Mutations in a nanobody designed against an Mga helix-turn-helix domain-containing protein from Weissella diestrammenae

Target sequence: MNGEIMEIDNFFLNSRDIEKVQLIEFLLKINESIIEFDTIATEMFLSDYLIKQAVKDINLDALSINLPVLLEVKKRTIIKKPFLSRFINLQLRKLYFEHSENAIFSSHQSLLKKKLRL

Starting nanobody (VHH) sequence: QVQLQESGGGLVQAGGSLRLSCAASGSTSGINSMGWYRQAPGKEREFVATIFGGDGTIYADSVKGRFTISRDNAKNTVYLQMNSLKPEDTAVYYCAVDIIIGEELYPIITYWGQGTQVTVSS

The site comprises a helical stretch of the target (Lys52 to Leu63), a loop (Asn66 to Val69), a strand (Leu71 to Lys74) and a further loop (Lys81 to Phe83). The nanobody's CDR3 reaches the helix, the strand, Val69 and Lys81. Its CDR1 and CDR2 meet the first loop, while CDR2 and framework residues Tyr37 and Phe47 cover the target's Pro82 and Phe83. Numbering is sequential along each chain and follows no antibody scheme, and all mutations are in the nanobody. Every structure and binding effect here is computed from modelled interfaces, and none is measured.

Trial 1. Phe52Ile + Ile58Trp + Ile108Asn. In CDR2, Phe52 lies against target Asn66, Leu67 and Pro68, and Ile58 against target Phe83. In CDR3, Ile108 touches target Val69 and Glu72. The variant is predicted to bind much worse than the starting design, which remains the running best. No reliable binding mode emerges, so new contacts cannot be assigned. Losing an aromatic ring, adding bulk at 58 and making 108 polar could each contribute.

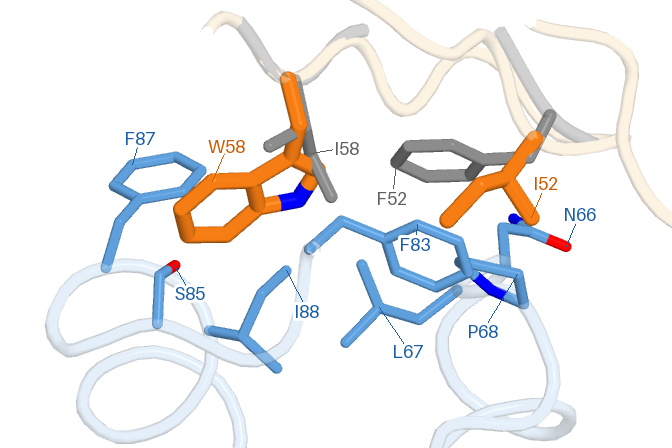
Ile58Trp and Phe52Ile near target Asn66, Leu67, Pro68 and Phe83, with old side chains in gray, new ones in orange and target residues in blue. In every panel, a dashed line is a polar contact in that particular model; the description keeps to bonds found in a majority of the models.

Trial 2. Ile58Ser + Ile100Thr + Ile108Pro. Ile58 contacts target Phe83, while CDR3 residues Ile100 and Ile108 flank target Val69. This set comes out far behind in the prediction, with no dependable placement on the target. The mutations may strip nonpolar cover from Val69, and proline also constrains the backbone.

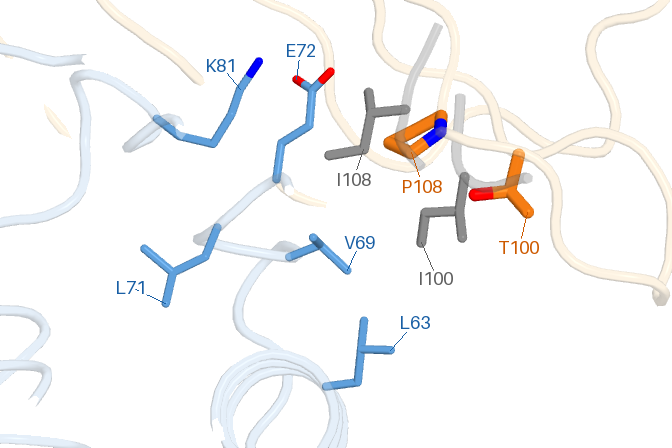
Ile108Pro and Ile100Thr near target Val69, Glu72 and Lys81.

Trial 3. Ile58Met + Ile108Arg. The first isoleucine rests on target Phe83, the second on target Val69 and Glu72. Together the mutations are predicted to diminish binding sharply, and the complex is left undefined. Arginine could in principle pair with Glu72, but may suit Val69 poorly and be repelled by nearby target Lys81. The methionine's share is unknown.

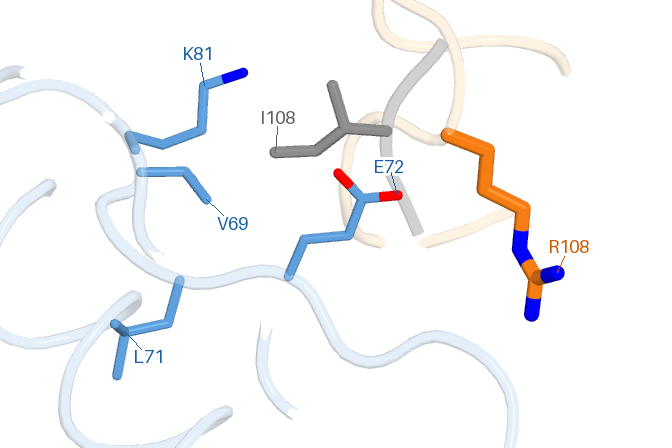
Ile108Arg near target Val69, Glu72 and Lys81.

Trial 4. Asp98Glu + Leu105Tyr + Tyr106Arg, all in CDR3. Asp98 forms a salt bridge with target Lys81, and Leu105 lies along target Asn59, Leu60 and Leu63. Tyr106 touches target Lys52, Val55, Lys56, Glu72 and Val73, and hydrogen bonds to Val73 backbone to backbone. Predicted binding is much worse, and no trustworthy geometry results. One possible cause is that Arg106 brings positive charge to a spot bordered by target lysines.

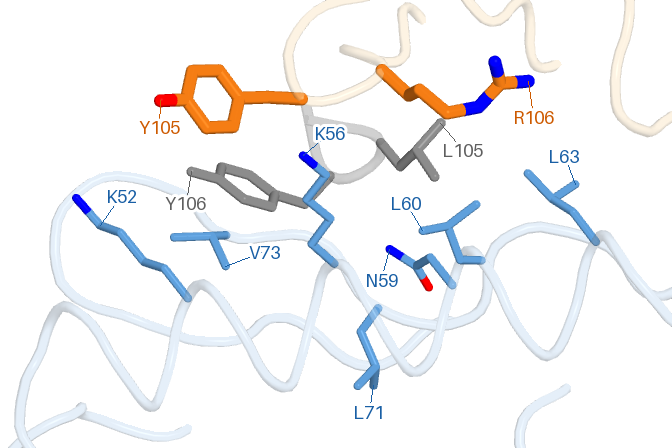
Tyr106Arg and Leu105Tyr near target Lys52, Lys56, Asn59, Leu60 and Val73.

Trial 5. Asn32Leu + Glu104His + Tyr106Lys. Asn32 in CDR1 meets target Pro68 and Val69 and hydrogen bonds to the Val69 backbone. Glu104 in CDR3 grazes target Lys56, and Tyr106 spans the target's helix and strand. The variant falls far behind in the prediction and has no settled position. A leucine side chain cannot hydrogen bond, and the CDR3 mutations probably make the loop less attractive to the target's lysines.

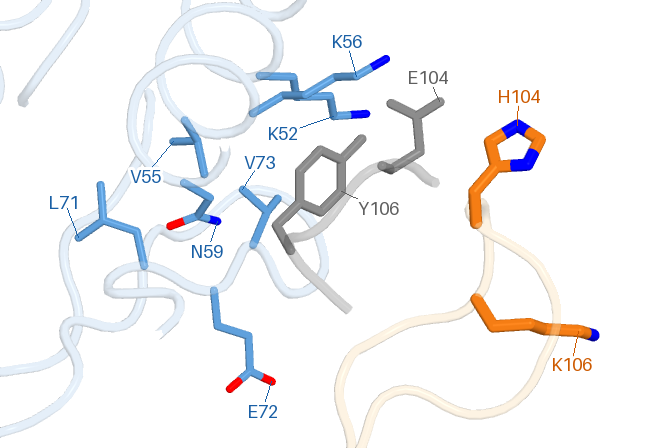
Tyr106Lys and Glu104His near target Lys52, Lys56, Glu72 and Val73.

Trial 6. Ser33Thr + Ile58Ala. Ser33 in CDR1 only brushes target Pro68 and Phe83, and Ile58 contacts Phe83. The pair is predicted to boost binding, and this design becomes the running best. Thr33 now sits against both Pro68 and Phe83, and Ala58 still reaches Phe83. Elsewhere, Leu105 loses its backbone hydrogen bond to target Asn59, and Tyr106 leaves target Lys52 and Val55. Threonine's extra methyl group may fill a gap, although neither mutation is tested alone.

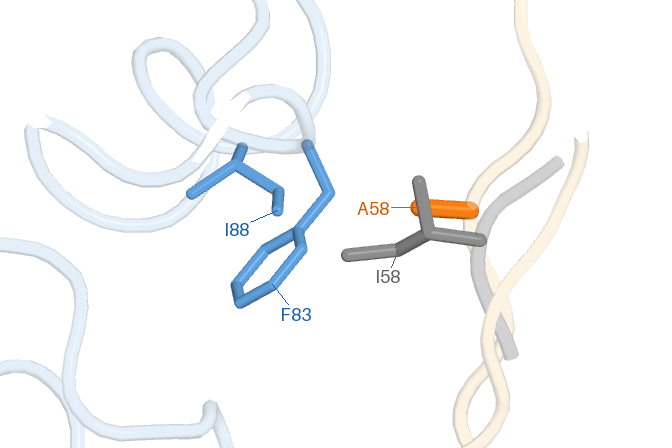
Ile58Ala near target Phe83 and Ile88.

Trial 7. Asn32Leu + Phe52Leu + Ile108Phe. Asn32 hydrogen bonds to the target's Val69 backbone, Phe52 covers target Leu67 and Pro68, and Ile108 touches target Val69 and Glu72. The result is predicted to bind far worse, without a credible docked arrangement. All the new side chains are nonpolar, which suggests that hydrophobicity cannot replace shape and hydrogen bonding along this target loop.

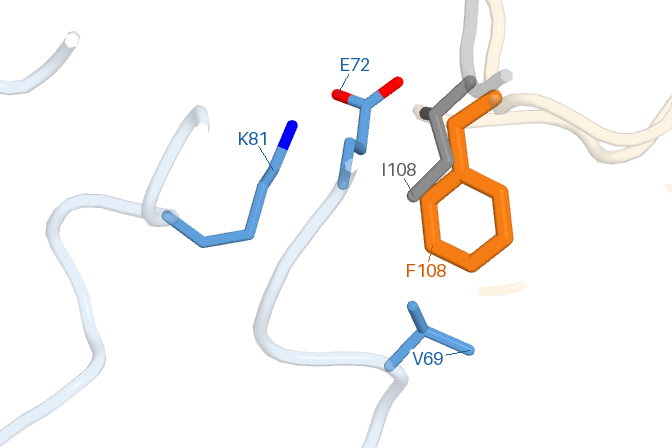
Ile108Phe near target Val69, Glu72 and Lys81.

Trial 8. Thr33Val + Thr50Gly + Phe52Thr. Thr33 and CDR2 residue Thr50 both contact target Phe83, while Thr33 and Phe52 share target Pro68. These mutations are predicted to diminish binding greatly, and the nanobody's placement is uncertain. Shrinking positions 50 and 52 together plausibly hollows out the surface that receives the target's loops.

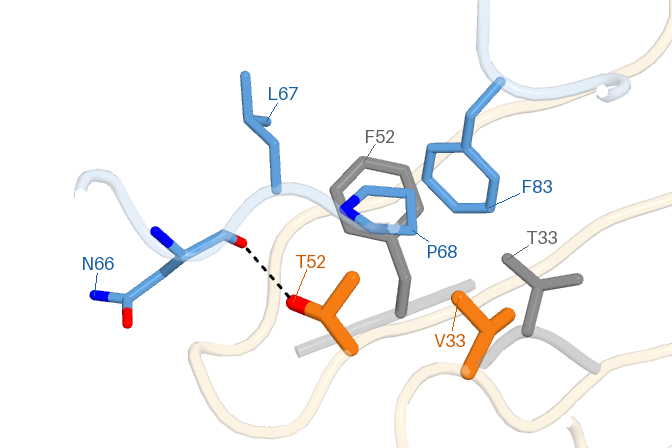
Phe52Thr and Thr33Val near target Asn66, Leu67, Pro68 and Phe83.

Trial 9. Thr50His + Phe52Tyr + Leu105Ile. Thr50 adjoins target Phe83, Phe52 meets target Leu67 and Pro68, and Leu105 rests on target Asn59, Leu60 and Leu63. The combination comes out far behind in the prediction, yielding no reliable interface. Two of the mutations are conservative, so histidine crowding Phe83 is a candidate cause, but the added hydroxyl at 52 or altered branching at 105 could also matter.

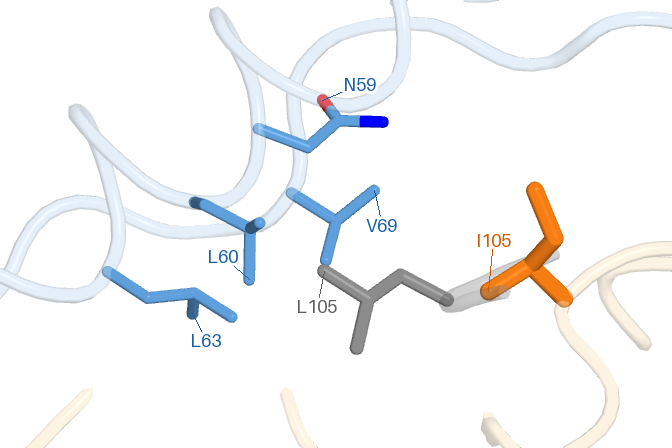
Leu105Ile near target Asn59, Leu60 and Leu63.

Trial 10. Ile99Val + Leu105Gly + Pro107Glu, all in CDR3. Ile99 and Pro107 make no consistent contact with the target, whereas Leu105 lies along its helix at Asn59, Leu60 and Leu63. This variant is predicted to bind much better and is carried forward as the running best. Val99 and Glu107 also lack consistent contacts, and Gly105 only skims Leu63. Their neighbours shift: Ile100 moves from target Val69 to Leu63, and Tyr106 contacts target Lys56 and takes up a backbone hydrogen bond to Asn59. Asn32 loses its packing against Val69, and Thr33 leaves target Phe83. The contacts do not explain so large a gain, though adding glycine and removing proline may let the loop settle more comfortably.

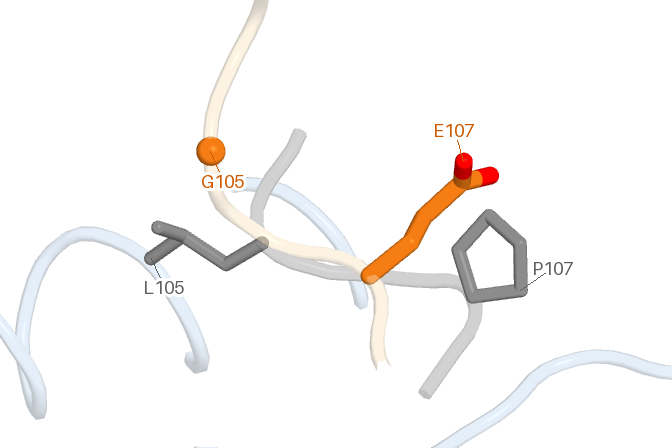
Leu105Gly and Pro107Glu, with no target residue near enough to be drawn.

Trial 11. Thr50Arg + Asp98Asn + Ile108Leu. Thr50 touches target Phe83, Asp98 pairs with target Lys81, and Ile108 now contacts Lys81 as well as target Val69 and Glu72. Binding is predicted to be far worse, and no clear mode of association remains. Neutralizing 98 and adding arginine at 50 probably both disfavor the target loop bearing Lys81.

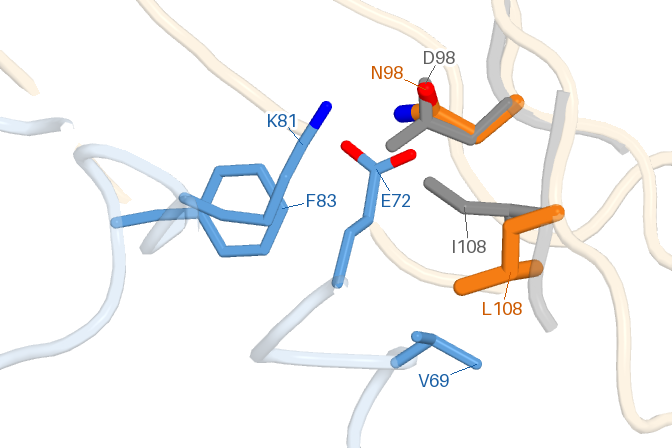
Ile108Leu and Asp98Asn near target Val69, Glu72, Lys81 and Phe83.

Trial 12. Thr50Leu + Gly53Ala + Tyr106His. Thr50 contacts target Phe83, and Gly53 in CDR2 lightly touches target Asn66. Tyr106 lies against target Lys56 and Leu60, its backbone bonded to target Asn59. The prediction puts this design far behind, with its orientation unresolved. The larger CDR2 residues may crowd the target, while histidine offers the helix less nonpolar surface than tyrosine.

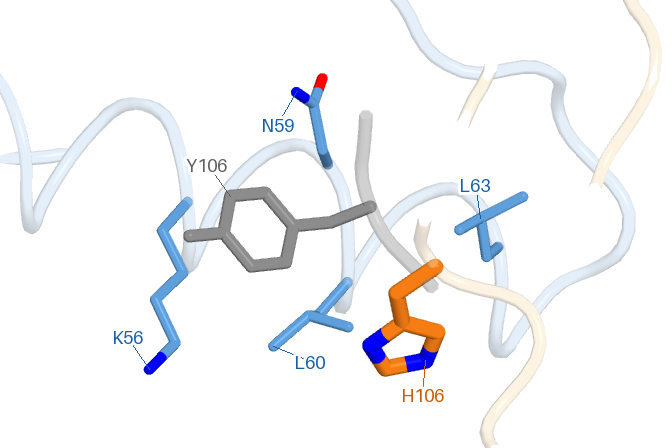
Tyr106His near target Lys56, Asn59, Leu60 and Leu63.

Trial 13. Asp98Tyr + Tyr106Trp. Asp98 supplies the salt bridge to target Lys81, and Tyr106 sits on the target helix at Lys56, Asn59 and Leu60. The pair is predicted to diminish binding severely, leaving no dependable model of the complex. As in trial 11, position 98 loses its charge, a plausible shared cause, although tryptophan may also fit poorly.

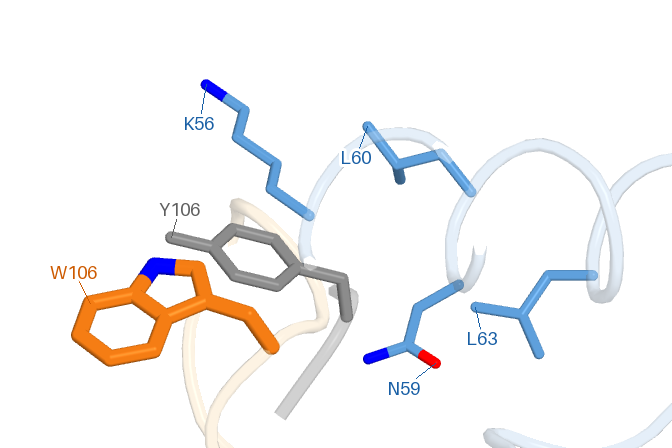
Tyr106Trp near target Lys56, Asn59, Leu60 and Leu63.

Trial 14. Asp98Glu + Ile100Leu + Gly105Tyr. Asp98 pairs with target Lys81, Ile100 contacts target Leu63, and Gly105 only grazes that leucine. The variant comes out ahead in the prediction and becomes the running best. Glu98 keeps the salt bridge and also lies against Lys81, while Leu100 meets target Val69. Tyr105 covers target Lys56, Leu60 and Leu63 and takes over the backbone hydrogen bond to Asn59. Tyr106 leaves Leu60 and returns to its starting site by target Lys52 and Val73. Asn32 and Thr33 regain Val69 and Phe83, respectively, and Ile108 loses Lys81. Fuller coverage of the helix may underlie the gain. Glu98 and Tyr105 also appeared in trial 4, which points to Arg106 as the liability there, although the surrounding sequence differs.

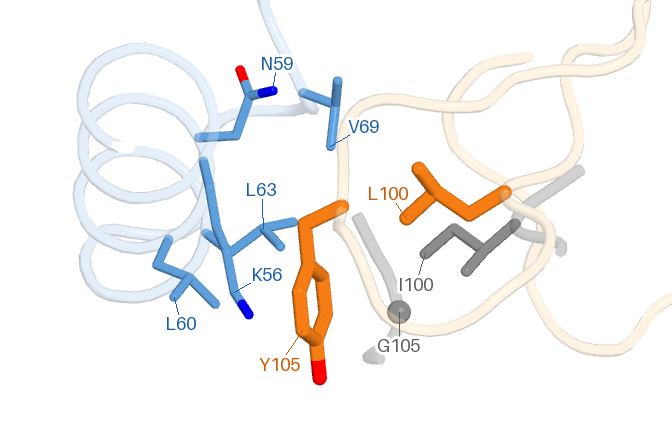
Gly105Tyr and Ile100Leu near target Lys56, Asn59, Leu60, Leu63 and Val69.

Trial 15. Tyr105Arg + Tyr106Asn. Tyr105 covers the target helix from Lys56 to Leu63, and Tyr106 touches target Lys52, Val55, Lys56, Glu72 and Val73. The double mutant is predicted to bind worse and is not kept. Arg105 makes only glancing contact with Leu63, while Asn106 moves to target Leu60 and forms the backbone hydrogen bond to Asn59. Leu100 shifts from target Val69 to Leu63, Glu104 rests against Lys56, and Glu98 packs less closely with target Lys81. The loop resembles its Gly105 arrangement, but now has no ring at either position to cover the helix, which may explain the loss.

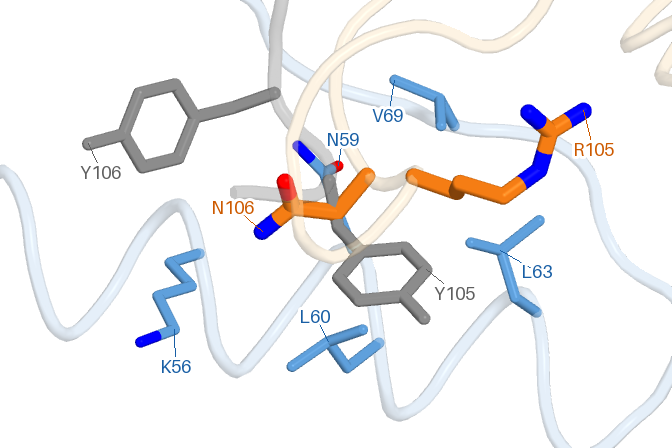
Tyr106Asn and Tyr105Arg near target Lys56, Asn59, Leu60 and Leu63.

Trial 16. Thr33Leu + Phe52Val + Ile108Thr. Thr33 contacts target Pro68 and Phe83, Phe52 target Leu67 and Pro68, and Ile108 target Val69 and Glu72. This set comes out far behind in the prediction and cannot be placed with confidence. Smaller residues at 52 and 108 probably leave the target loop poorly covered, and Leu33 may crowd it.

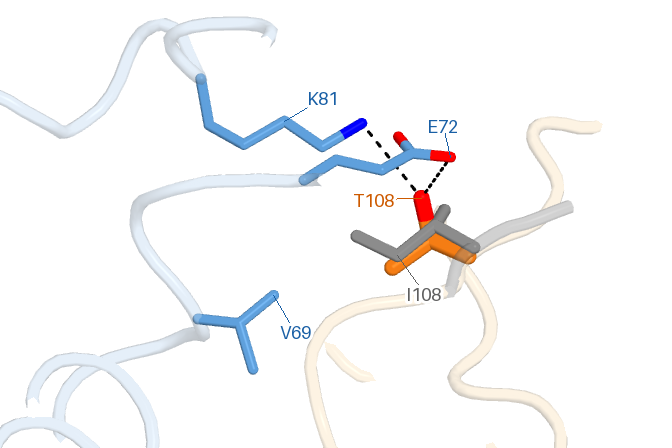
Ile108Thr near target Val69, Glu72 and Lys81.

The overall best is the design from trial 14, which has a confidently modelled interface and is predicted to bind much better than the start. It carries Ser33Thr + Ile58Ala + Asp98Glu + Ile99Val + Ile100Leu + Leu105Tyr + Pro107Glu.

Final sequence: QVQLQESGGGLVQAGGSLRLSCAASGSTSGINTMGWYRQAPGKEREFVATIFGGDGTAYADSVKGRFTISRDNAKNTVYLQMNSLKPEDTAVYYCAVEVLIGEEYYEIITYWGQGTQVTVSS

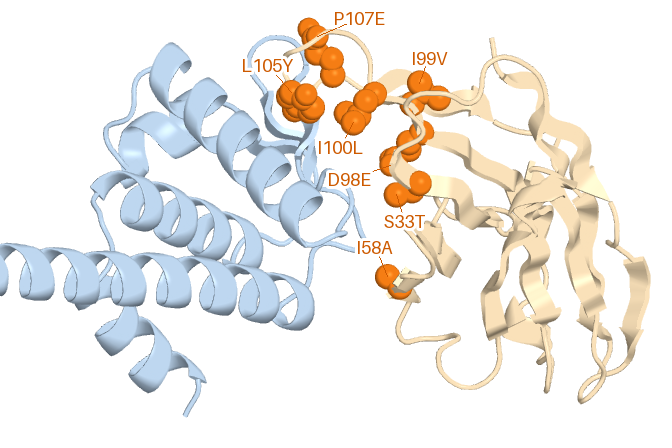
The final complex, with the target in pale blue, the nanobody in pale orange and side chains that differ from the start as orange spheres.

Against this target, the predictions favor close nonpolar cover of its loops. Nanobody Phe52 lies over target Leu67 and Pro68, Leu100 and Ile108 flank target Val69, and Asn32 hydrogen bonds to the Val69 backbone. Compact threonines at 33 and 50 join Tyr37 and Phe47 around target Pro82 and Phe83, and alanine suffices at 58. The target's lysines appear to suit acidic partners, with Glu98 bridging to Lys81 and Glu104 to Lys56. Along the target's helix and strand, the predictions favor Tyr106, paired either with Tyr105 or with Gly105 in a rearranged loop.

They disfavor designs that remove the acid at 98, put positive charge at 106 or 108, or replace Asn32, Thr50, Phe52, Tyr106 or Ile108. Every such replacement came with other mutations, so these cautions rest on recurring patterns and do not establish the effect of any single residue.